# Designing a nanobody against Acetobacter YjgF

The target is the translation initiation inhibitor YjgF from Acetobacter, possibly a single domain of it.

Target sequence: MTQKQQADRALVKQHTPHLKHITGGFVLSGITAPHIKGLDMAEQCRAALEQGVELLAKQGHALHDVTHILCTVADAENFPSCFPVFRQFFPSISPTMTLMWLKDAPSSQPKIIFELVVQEEMLEAQEEDYAF

Starting nanobody: QVQLQESGGGLVQAGGSLRLSCAKSGRNLITVYAGWFRQAPGKEREFVAAILISRGTTNYADSVKGRFTILRDKGMNTAYLQMNSLEPEDTAVYYCAALFYDPETGTYQPFWGQGTQVTVSS

The site spans a helical stretch of the target around Pro80, Phe83 and Arg87, a loop from Ser94 to Thr96, and a strand carrying Met97, Leu99 and Trp101. Both chains are numbered sequentially, without an antibody numbering scheme.

All structures and binding changes here are computed, not measured. Each round makes substitutions in the incumbent, the best nanobody so far, and is compared with it.

## Round 1: N59F

Is N59F tolerated without loss of affinity?

Prediction: No, affinity falls sharply. In CDR2, Asn59 hydrogen-bonds to the target's Asn78 and the backbone of Glu77. Phenylalanine only rests against Glu77, and its large nonpolar ring probably suits this polar edge poorly.

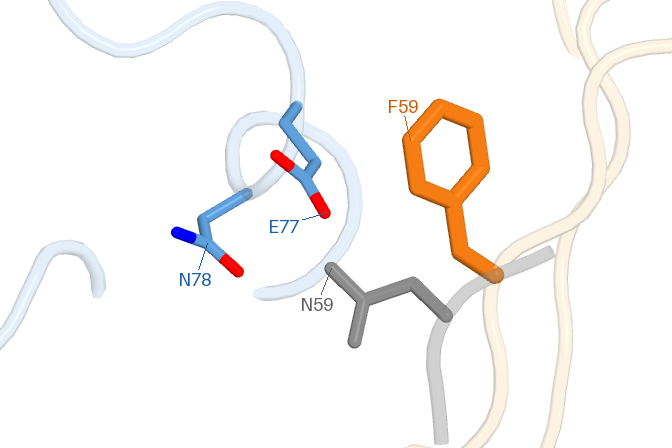
N59F beside target Glu77 and Asn78, with the old side chain gray, the new one orange and target residues blue. Here and below, any dashes link polar atoms that lie close in one sampled model; the text follows the consensus of the predictions, so the two can differ.

## Round 2: N28P/Y101L

Does N28P/Y101L gain affinity?

Prediction: No, affinity is about unchanged. Neither position, in CDR1 and CDR3 respectively, touches the target consistently before or after. The binder's Phe47 loses contact with target Pro84, and the pair is not kept.

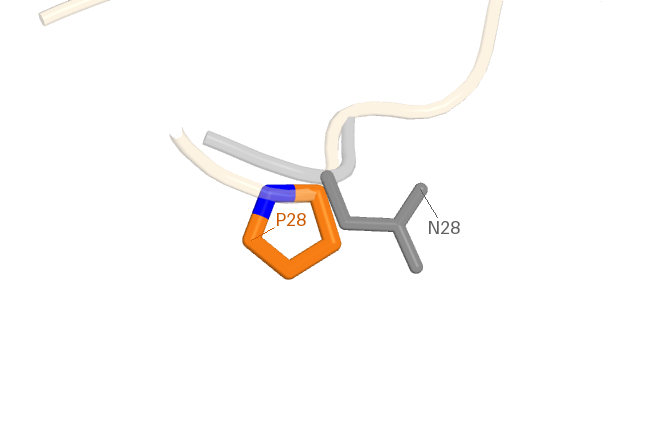
N28P, with no target residue close enough to draw.

## Round 3: A97V

What is the expected effect of A97V on binding?

Prediction: Weaker binding. Both residues meet target Phe83 from the base of CDR3. With valine, binder Trp112 gains contact with Phe83 and Pro84, but binder Phe47 leaves Pro80 and Ser81, and Phe37 leaves Arg87. The added bulk may shift how the framework sits on the helix.

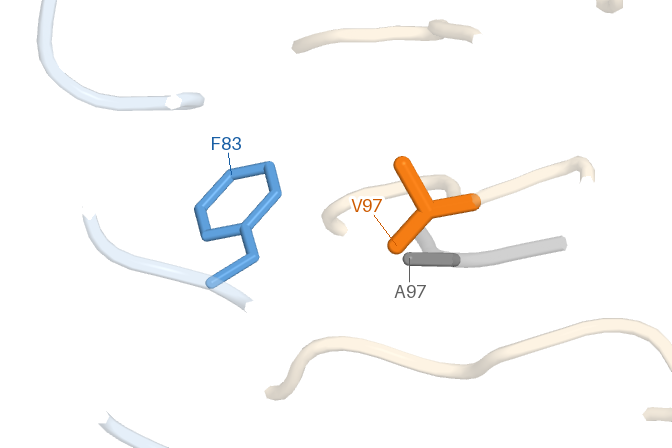
A97V beside target Phe83.

## Round 4: Y108F

Is affinity preserved with Y108F?

Prediction: No, it drops steeply. Tyr108 in CDR3 pairs its backbone with target Met97 and lies against target Leu99 and Trp101. Removing its hydroxyl leaves no reliably modelled complex. The starting contacts do not explain this, though a polar tip may matter here.

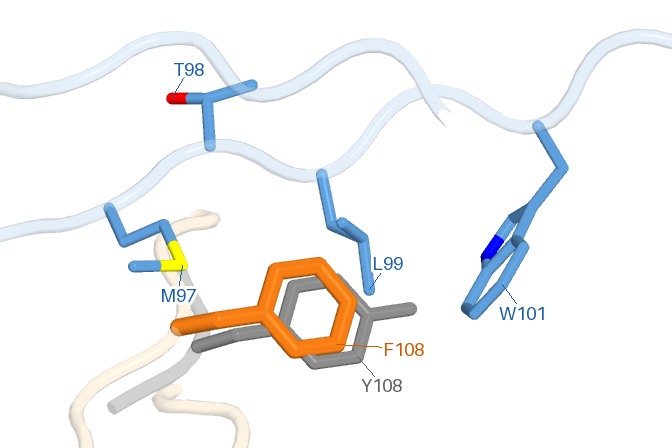
Y108F with target Met97, Thr98, Leu99 and Trp101.

## Round 5: L99M

Is L99M a gain-of-affinity substitution?

Prediction: No, affinity stays about level. Methionine, also flexible and hydrophobic, covers target Phe79 and Phe83 as this CDR3 leucine does, although binder Tyr108 loses touch with target Trp101. Leucine stays.

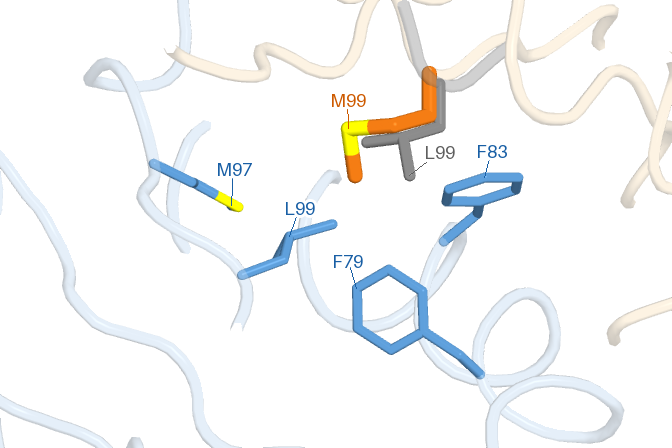
L99M with target Phe79, Phe83, Met97 and Leu99.

## Round 6: A50E

How is A50E expected to affect binding?

Prediction: Binding weakens greatly. Ala50 in CDR2 sits against target Pro80, and the glutamate variant cannot be placed with confidence. A longer, charged side chain probably lacks room, and nearby target Glu77 may repel it.

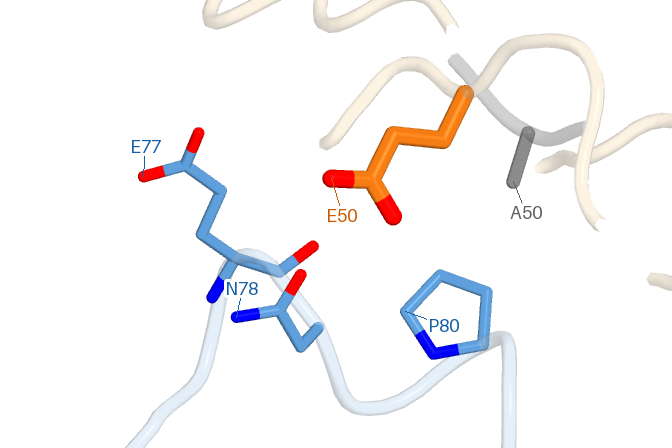
A50E with target Glu77, Asn78 and Pro80.

## Round 7: Y33H/R55K

Is Y33H/R55K tolerated without loss of affinity?

Prediction: Yes, and affinity even improves. Tyr33 in CDR1 hydrogen-bonds to the backbone of target Ala76 and touches Phe79, Pro80 and Phe83. The smaller histidine keeps Pro80, and later models also show the Ala76 bond. Position 55 in CDR2 has no lasting contact either way.

CDR3 gains packing: binder Leu99 on target Trp101, Thr107 on Thr96, and Gln109 on Ser94. A smaller ring may let that loop settle closer, but neither substitution is tested alone. Both enter the incumbent.

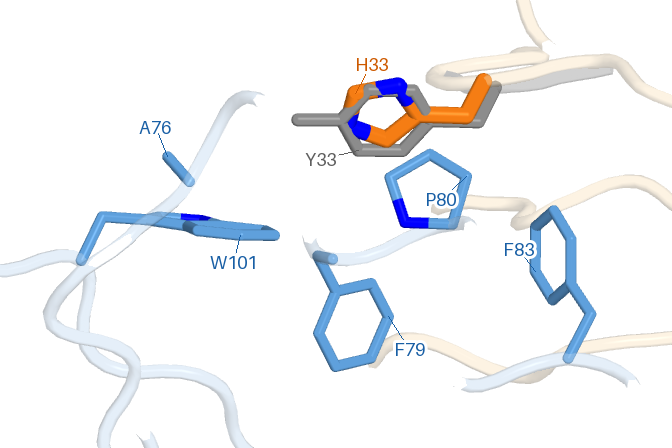
Y33H with target Ala76, Phe79, Pro80, Phe83 and Trp101.

## Round 8: A34M

Does A34M raise affinity?

Prediction: No, it reduces affinity. Neither side chain at this CDR1 position holds a target contact, so the interface offers no explanation. Methionine might crowd the nanobody's own interior.

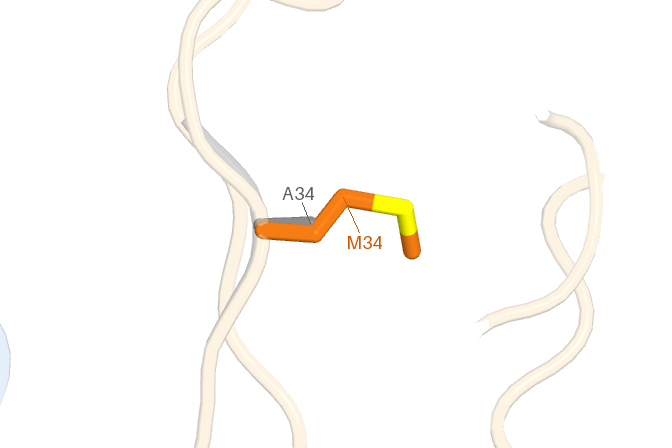
A34M, with no target residue within drawing range.

## Round 9: A50P/Y108W

What should A50P/Y108W do to binding?

Prediction: Diminish it greatly. In the incumbent, Ala50 touches target Pro80, while Tyr108 now also hydrogen-bonds to target Trp101. The variant yields no dependable binding arrangement. Proline could distort the binder's strand and tryptophan could be too large, but their effects cannot be separated.

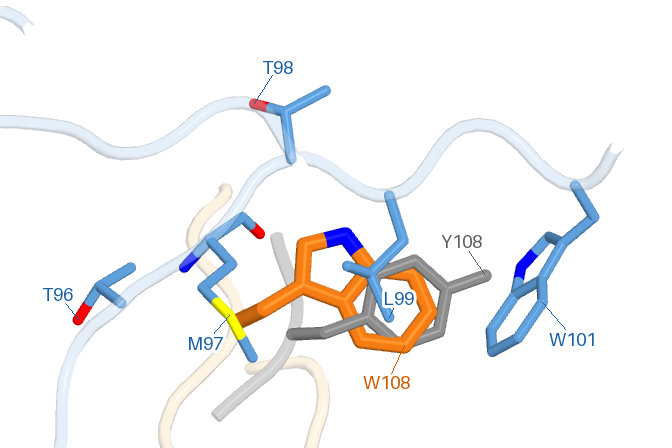
Y108W overlaid on the incumbent's pose, with target Thr96, Met97, Thr98, Leu99 and Trp101.

## Round 10: L99V/P110A

Does affinity hold up with L99V/P110A?

Prediction: No, much of it is lost. The shorter Val99 no longer reaches target Trp101. Ala110 gives up proline's contacts with target Ser94 and Pro95 and pairs its backbone with Met97, while binder Tyr108 switches its backbone pairing from target Met97 to Leu99. CDR3 appears to slip along the strand, and either substitution could be responsible.

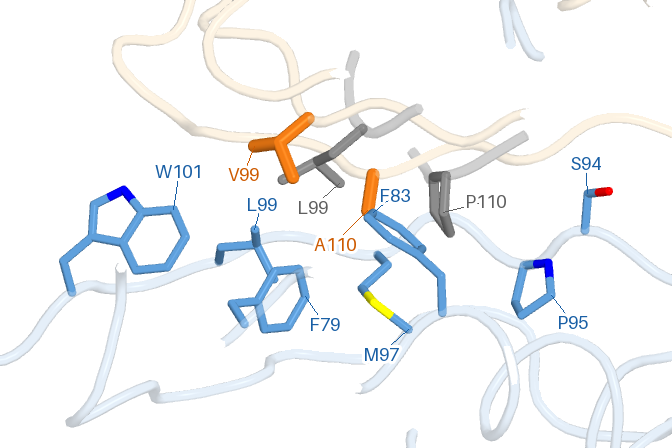
L99V/P110A with target Phe79, Phe83, Ser94, Pro95, Met97, Leu99 and Trp101.

## Round 11: P110I

Is P110I a gain-of-affinity substitution?

Prediction: Yes, affinity improves. Pro110 in CDR3 touches target Phe83, Pro95 and Met97. Isoleucine keeps Phe83 and the backbone hydrogen bond to Ser94, trading the others for Phe86. Binder Trp112 gains Phe83 and Pro84 amid other shifts in framework packing.

The branched hydrophobic side chain plausibly fills the space beside the target's phenylalanines better. P110I joins the incumbent.

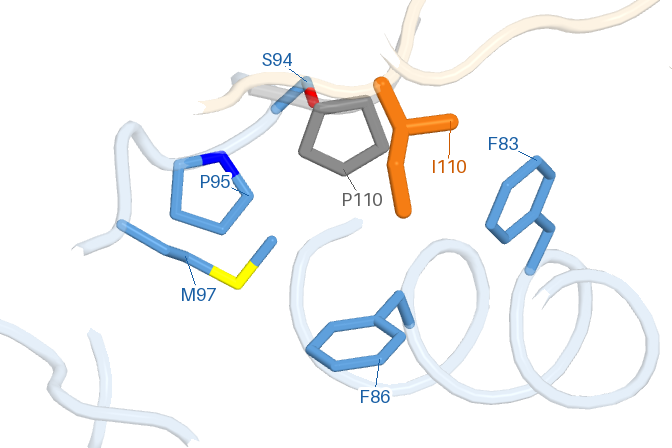
P110I with target Phe83, Phe86, Ser94, Pro95 and Met97.

## Round 12: Y108K

What is the expected effect of Y108K on binding?

Prediction: Binding is diminished. Lysine retains the backbone pairing with target Met97 and the packing on target Leu99, but loses tyrosine's contact with Trp101. Binder Thr107 newly meets target His68. A long, positively charged side chain may suit this spot poorly, though the contacts do not settle the cause.

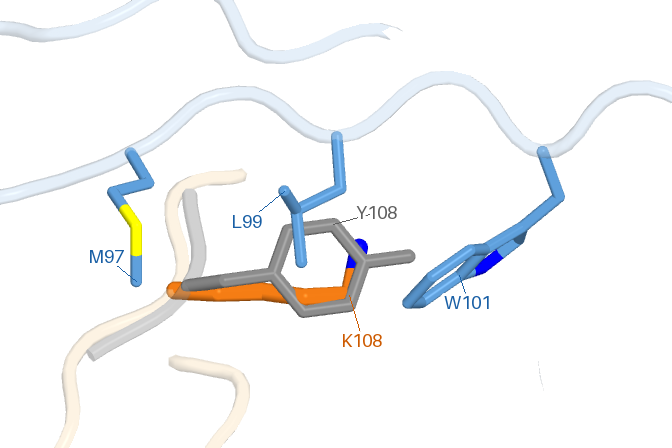
Y108K with target Met97, Leu99 and Trp101.

## Round 13: H33L/L99Y

Can H33L/L99Y be made without losing affinity?

Prediction: No, the loss is large, and the modelled placement is uncertain. Leucine cannot make histidine's side-chain hydrogen bond to target Ala76. Tyrosine may crowd target Phe79, Phe83, Leu99 and Trp101, which the binder's leucine contacts. Either change might account for the result.

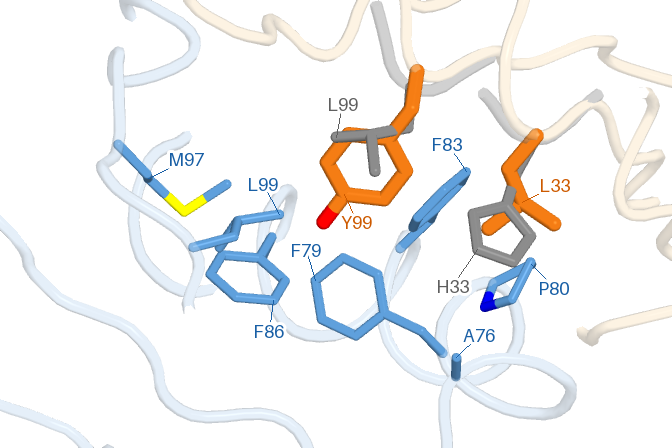
H33L/L99Y overlaid on the incumbent's pose, with target Ala76, Phe79, Pro80, Phe83, Phe86, Met97 and Leu99.

## Round 14: L99P/I110V

Does L99P/I110V gain affinity?

Prediction: No, affinity falls heavily. Pro99 keeps target Phe83 but loses Phe79, Leu99 and Trp101. Val110 also keeps only Phe83, losing Phe86 and the Ser94 bond, and binder Tyr108 parts from Trp101. Together the shorter side chains probably underfill the hydrophobic patch, and proline may also bend CDR3.

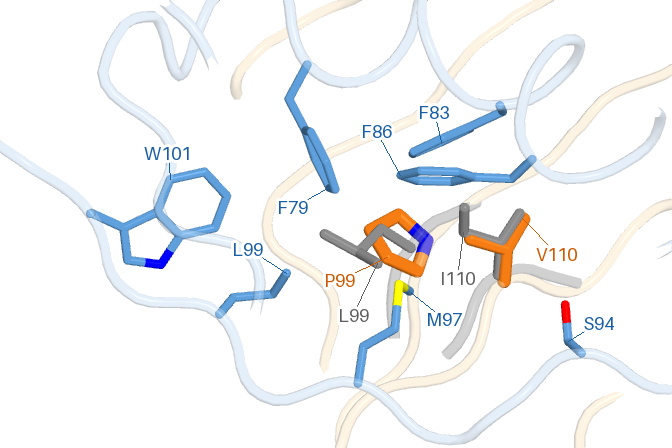
L99P/I110V with target Phe79, Phe83, Phe86, Ser94, Met97, Leu99 and Trp101.

## Round 15: Y108D

How is Y108D expected to affect binding?

Prediction: Essentially no effect. Aspartate loses target Trp101 but keeps the Met97 pairing and Leu99 packing, and adds a hydrogen bond to the backbone of target Leu99. That bond may compensate, suggesting that a hydrogen-bonding oxygen matters more here than a ring. Tyrosine stays.

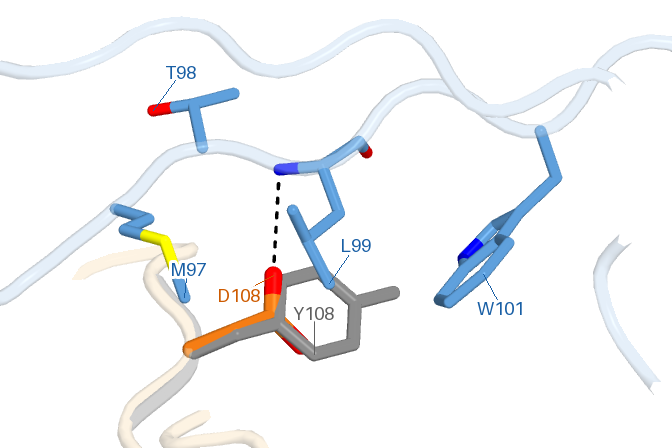
Y108D with target Met97, Thr98, Leu99 and Trp101.

## Round 16: N59T

Is N59T tolerated without loss of affinity?

Prediction: Yes, with affinity about unchanged. Threonine gives up the hydrogen bond to target Asn78 and rests against Glu77. Phenylalanine made similar contacts in the starting design and fared far worse, so size or polarity probably matters more than that bond. Asparagine stays.

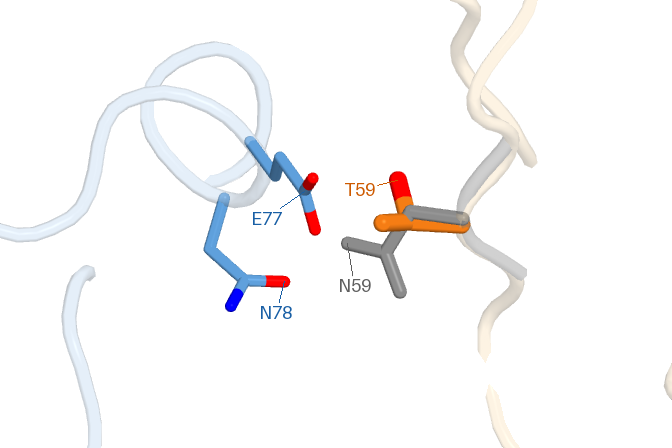
N59T beside target Glu77 and Asn78.

## The best design

The best design is the round 11 incumbent, carrying Y33H/R55K/P110I. It is predicted to bind far better than the start, with a confidently modelled interface.

Final sequence: QVQLQESGGGLVQAGGSLRLSCAKSGRNLITVHAGWFRQAPGKEREFVAAILISKGTTNYADSVKGRFTILRDKGMNTAYLQMNSLEPEDTAVYYCAALFYDPETGTYQIFWGQGTQVTVSS

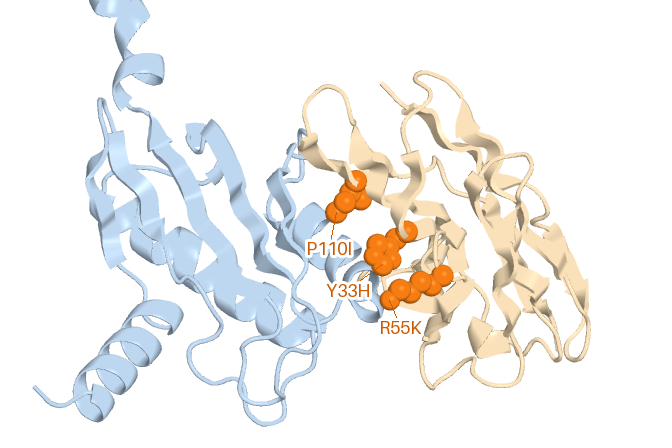
The final complex, with the target pale blue, the binder pale orange and side chains that differ from the start as orange spheres.

## What this target wants

The predictions favor hydrophobic cover for target Phe79, Phe83 and Phe86: leucine or methionine at binder position 99, and isoleucine at 110. Along the target's strand, they favor backbone pairing with Met97 and an oxygen-bearing side chain at 108, either tyrosine or aspartate.

Near target Pro80, they favor alanine at binder position 50, histidine at 33 (introduced together with Lys55), and a small polar residue at 59. Binder Phe37, Phe47 and Trp112 pack against the helix, and Glu44 forms a salt bridge with target Arg46, though none of these is varied.

The predictions disfavor enlarging binder Ala34, Ala50 or Ala97, phenylalanine at 59 or 108, and lysine at 108. They also disfavor shortening 99 and 110 together, and pairing leucine at 33 with tyrosine at 99.